A minibinder for the transcriptional regulator PuuR

The surface our binder covers on PuuR, an HTH-type regulator from Bacillota, is a largely hydrophobic helical patch, bordered by loops that offer serines, glutamates and exposed backbone. Every structure and effect described here comes from a prediction model, and real binding may differ.

Target: MDFQIGSRLRELRNNKKLSIAELSKISDVSTGLISQIERDLVVPSVVSLWRLANALDTNINYFFEEQQQEDGVLIRRGDHKIIVTHRNNSFYKLLSPTRAGHLLDMTEVRLKSGCAYEKETLCHSGEECGYVLKGTLTVHLNGNEYVLYEGDSIYFNSSLPHKYINNSEEECISIWAMTPPFF

Starting binder: NVEENFGDVSIEMLIRLGPALVIFFDKAKSKKLKRIIVKMIKKNIKAAREQGYDITPLYEKVLSQ

Folding the sequences together gives this model.
Amino acid sequence: MDFQIGSRLRELRNNKKLSIAELSKISDVSTGLISQIERDLVVPSVVSLWRLANALDTNINYFFEEQQQEDGVLIRRGDHKIIVTHRNNSFYKLLSPTRAGHLLDMTEVRLKSGCAYEKETLCHSGEECGYVLKGTLTVHLNGNEYVLYEGDSIYFNSSLPHKYINNSEEECISIWAMTPPFF
Amino acid sequence: NVEENFGDVSIEMLIRLGPALVIFFDKAKSKKLKRIIVKMIKKNIKAAREQGYDITPLYEKVLSQ
């Protein structure tokens, strides 16, 4: 099976009836780079590809699907994809399946005692909603501090500066939904 | 080949997109796609290093294969 990111990019752009120049303006990716990606002359950075996917109203995972096979609608306990971050400071469990055209990711985040998640600044609009299953989570959001206890939830525009910290003595488990998706 | 301009790509953006590449690598079936993803990973590591960060540990399991 021949896999080509470039043909998929060109196809999506043509379906939206956009010129390379128009896509360049929307995505903030240069016309030269778009042209080379479409011709498979260069492997893009994931950031560039993410910008192009957003400009085309599609999920970045579309460019990596080889056989148009999607995850099922149901993921059983034990089958979730787990990502361990640097030095085991946090664990991500992807709770949502990856499907063509999906608009939302859901993750379970585990933060060990005293751990912080890096402050994030988003270049694009988006929303996040979090819910604490166990423990205590401190959220710094746009200069304010919110302490969330088990059962508490929080919502924010993802473009606002935010940081997650577990300042307690026990592990914190939280559930997050976010759009646009990263997975 | 046109050189990619990262501009003011924040380290937070590189870190947020990192886990996605690991998932895409694990799901990839062809060697061609796996090699493309490894190239993307190497670009992310280089971009972060130019900002003074080492994100190589995010990809340890992928790069050891």

The binder's opening loop runs past target S45, its first helix lies over V46, V47 and F64, and its second reaches F3 and V43. We compare each mutant with the reference, the best design so far.

We begin with N1S and K27R, which leave predicted binding about the same. The binder's tip only grazes the target either way. In the first helix, R27 hydrogen-bonds to target T98, which lysine merely brushed, but with no evident benefit.

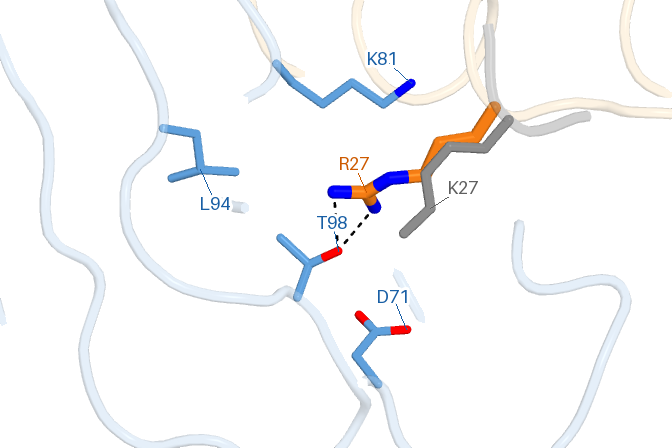
K27R near target K81 and T98, with the old side chain gray, the new one orange and target residues blue. Throughout, dashed lines are the polar contacts of just the one model drawn; some don't hold up in repeat predictions, and the text doesn't count them.

With E12P and L33P, predicted binding is much weaker, and no reliable pose emerges. E12 had rested against target E120, and binder L33 against F3, F64 and E66. Proline lacks the backbone NH that a helix needs, so either substitution could disrupt its helix.

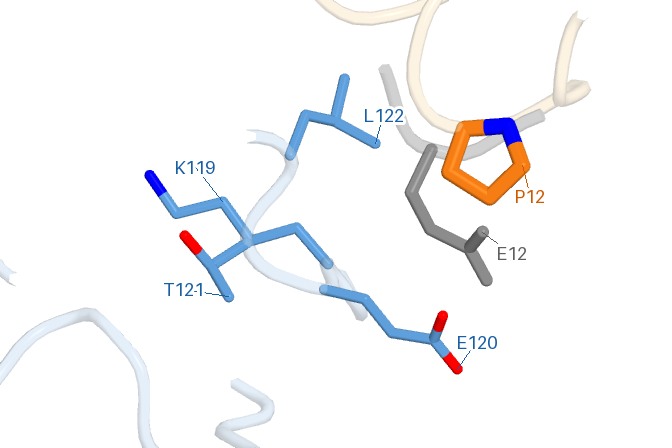
E12P beside target E120 and L122.

I23R with N44Q also makes predicted binding much weaker. I23 had packed against target I83 and F183, whereas arginine only grazes N61. Q44 settles against target V46, but the binder shifts and its first helix loses contact with L122 and I83. Putting a charge in a hydrophobic contact may be the cost, though the substitutions are not tested separately.

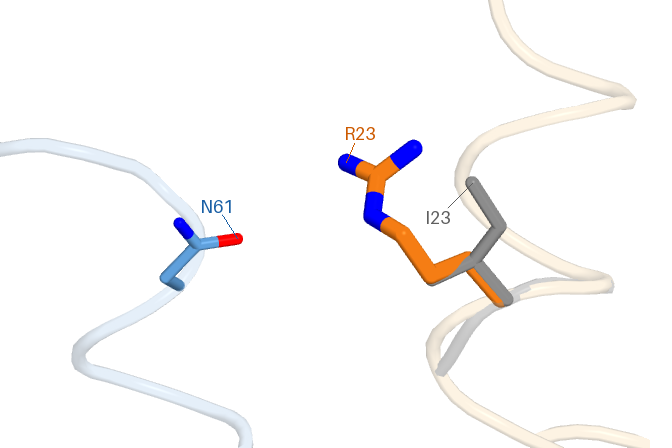
I23R near target N61, with the old binder laid onto the new pose.

Next come A20F and F24R, and predicted binding is stronger. In the first helix, little A20 had touched target F183; phenylalanine reaches V46, I60, F64 and F182, taking over some of the old F24's partners. R24 still lies against F64 and hydrogen-bonds to the backbone of F183. The pair plausibly works together, with a ring filling the hydrophobic patch and a long polar side chain at its rim. This becomes the reference.

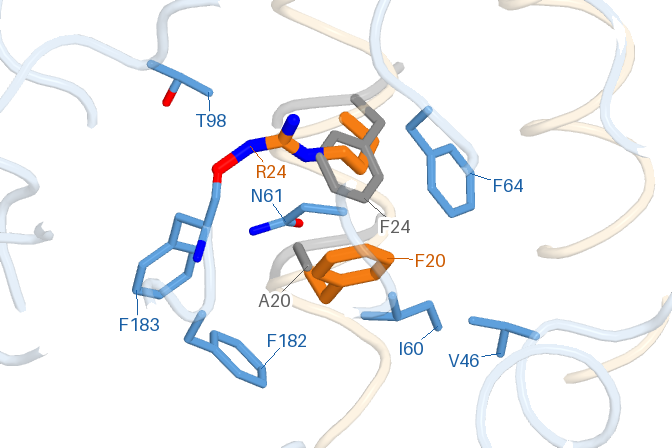
A20F and F24R among target V46, I60, F64, F182 and F183.

Predicted binding hardly moves with K27M and L58F. Methionine gives up the hydrogen bond that K27 now makes to the backbone of target T98, suggesting that it is dispensable. In the third helix, either side chain at 58 rests on target H86.

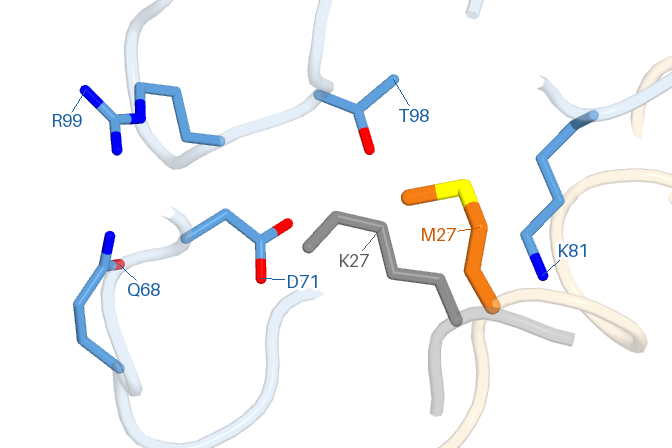
K27M near target K81 and T98.

F20P and K29R give weaker predicted binding. Proline touches target F182 and F183 but abandons V46, I60 and F64, and it may strain the helix. R29 keeps lysine's backbone hydrogen bond to target E66, so losing the ring is the likelier cause.

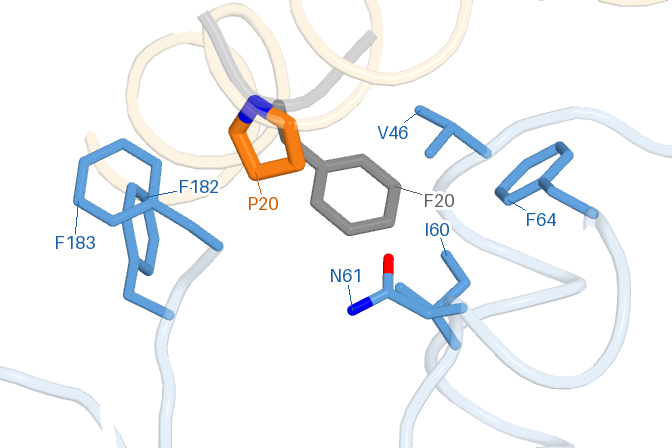
F20P beside target V46, I60, F64 and F182.

N1Y alone makes no appreciable difference to predicted binding. Tyrosine, like asparagine, only skims target Q36, so the larger side chain seems to find nothing to fill.

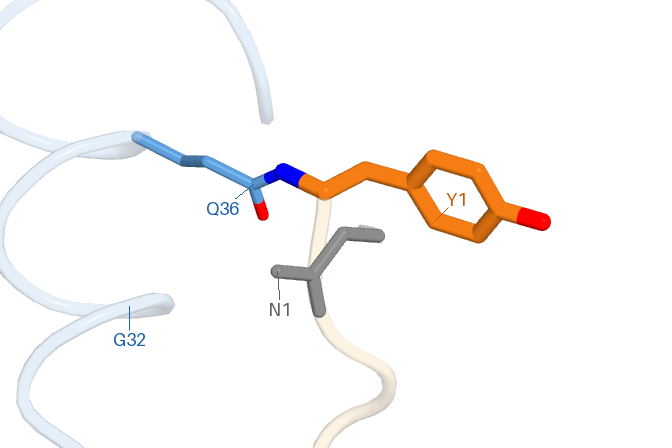
N1Y near target G32 and Q36.

For E4D with F6D, predicted binding comes out stronger. Both sit in the opening loop. D4 loses glutamate's packing against target L33 and P44 but keeps the hydrogen bonds to S45 and S48. D6 still touches V47 and now hydrogen-bonds to S45, where phenylalanine only packed. Short carboxylates probably suit these hydroxyls and the exposed backbone at the start of a target helix. We carry both forward in the new reference.

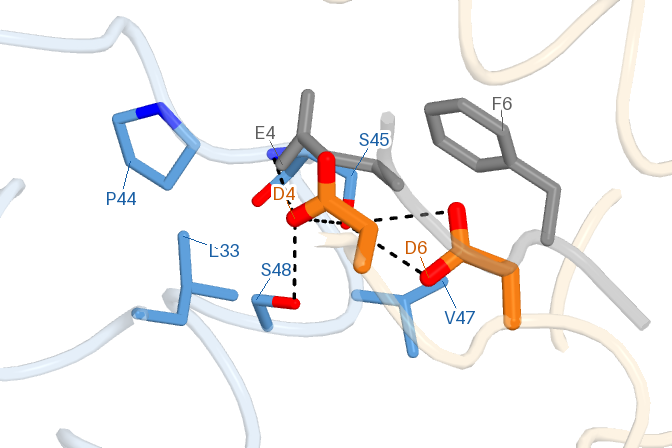
E4D and F6D around target S45, V47 and S48.

L14T and K32Y leave predicted binding far weaker, without a dependable pose. K32, in the second helix, had hydrogen-bonded to the backbone of target F3, which tyrosine may be unable to do. L14 only brushed target V47, so any harm there may come through the binder's own fold.

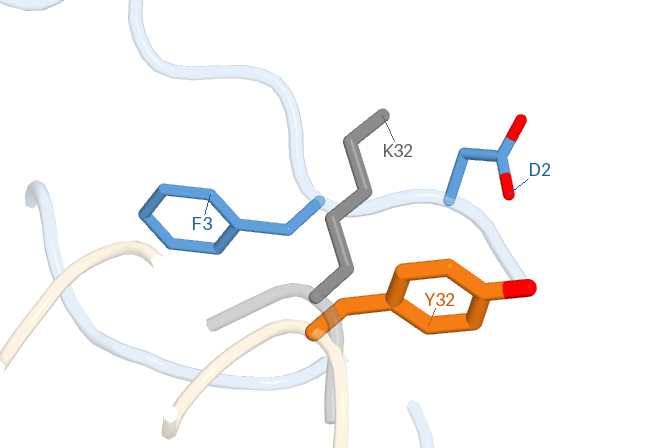
K32Y near target D2 and F3, with the mutant laid onto the earlier pose.

With V2E and Y59F, predicted binding is essentially unchanged. V2 had packed against target G32 and Q36, while glutamate only skims L33 and Q36, so that packing appears to matter little. Position 59 has no lasting target contact with either ring.

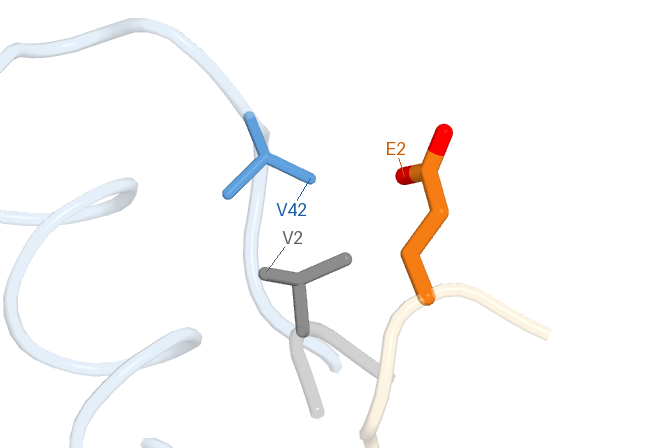
V2E and target V42, with the old binder laid onto the new pose.

Combining L14S and L33F makes predicted binding much weaker, and the pose is again uncertain. Phenylalanine may be too bulky for leucine's place among target F3, F64 and E66, or serine may undermine the first helix. Positions 14 and 33 have each now figured in repeated losses, but never alone.

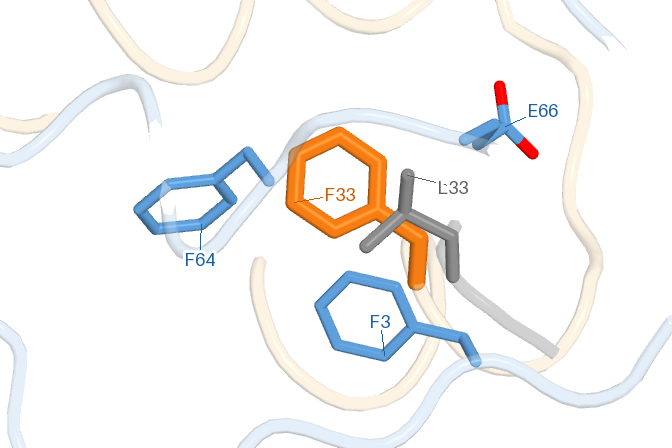
L33F among target F3, F64 and E66, with the mutant laid onto the earlier pose.

K29R, this time with E50A, holds predicted binding level. The bond from 29 to target E66 uses the binder's backbone and survives the swap, while 50 stays clear of the target. This supports our suspicion that F20P caused the earlier weakening.

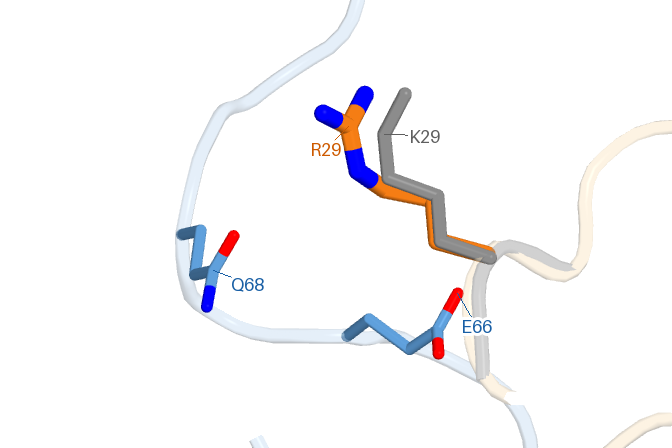
K29R near target E66 and Q68, with the old binder laid onto the new pose.

I23Y by itself strengthens predicted binding. Tyrosine leaves isoleucine's partners, target I83 and F183, to pack against K81. The binder shifts, with F20 letting go of target F182 and R24 gaining a salt bridge to E65. A ring with a polar tip may suit lysine's long, charge-tipped chain, although the gain could also come from the new pose. This mutant is now the reference.

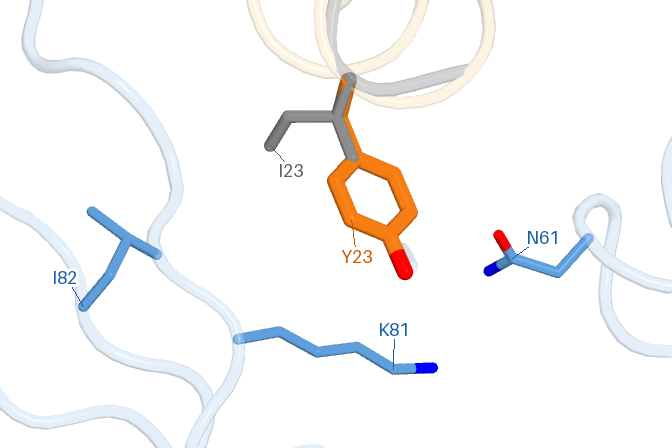
I23Y near target K81 and I82, with the old binder laid onto the new pose.

S30K, another single substitution, makes predicted binding much weaker, and no convincing pose remains. In the loop before the second helix, binder S30 had hydrogen-bonded to target E66 through both backbone and side chain. Lysine might seem a natural partner for glutamate, but it is probably too long to reproduce that close fit.

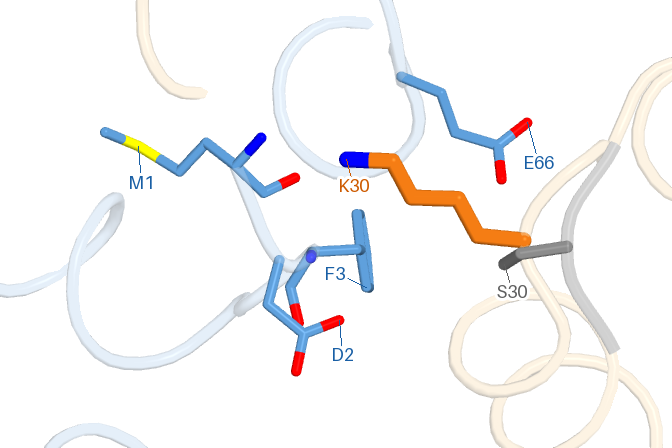
S30K near target F3 and E66, with the mutant laid onto the earlier pose.

Under L17V and Y23F, predicted binding is far weaker. Valine keeps target V46 but no longer reaches V47, and F23 packs against I82 instead of K81. As the pose shifts, F20 loses target V46 and R24 loses a hydrogen bond to N61. The shorter side chain, the missing hydroxyl or both could be responsible.

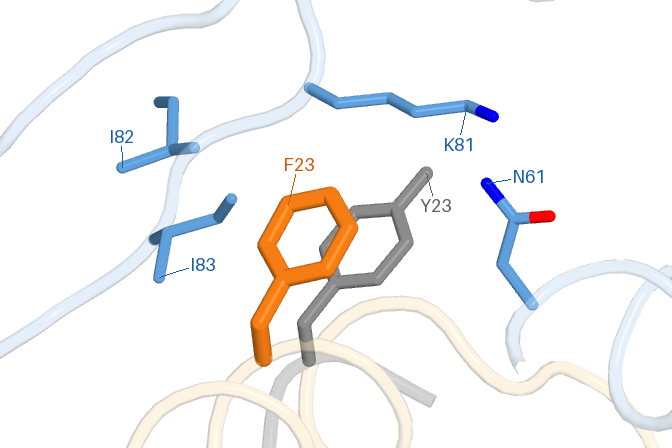
Y23F near target K81 and I82.

The best design therefore carries E4D, F6D, A20F, I23Y and F24R. Its modelled interface is confident, and its predicted binding is much stronger than the starting binder's.

Final binder: NVEDNDGDVSIEMLIRLGPFLVYRFDKAKSKKLKRIIVKMIKKNIKAAREQGYDITPLYEKVLSQ

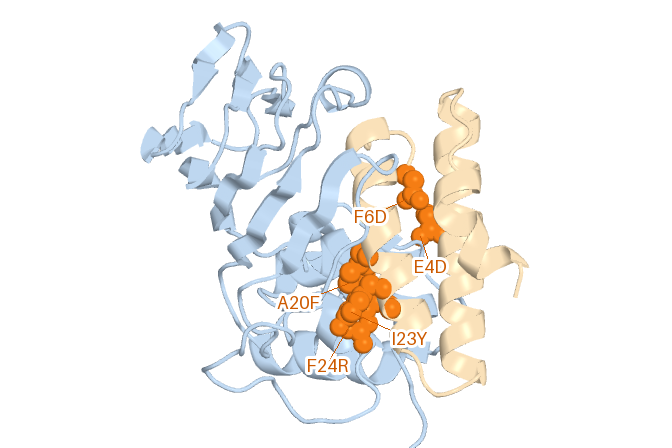
The final complex, with the target pale blue, the binder pale orange and the substituted side chains as orange spheres.

So what does PuuR want? The predictions favor an aromatic ring at binder position 20 over target V46, I60 and F64, with leucine at 17 spanning V46 and V47, and the second helix's L33, I36, I37 and M40 covering F3, V43 and F64. Around that center they favor aspartates at 4 and 6 for target S45 and S48, tyrosine at 23 against K81, arginine at 24 for N61 and E65, and a small serine at 30 for E66. Positions 1, 2, 27, 29, 50, 58 and 59 tolerate the substitutions tried.

The clearest thing to avoid is lysine at 30. Less certainly, since these changes come in pairs, the predictions discourage proline in the helices, arginine or phenylalanine at 23, smaller side chains at 14 and 17, and aromatic rings at 32 and 33.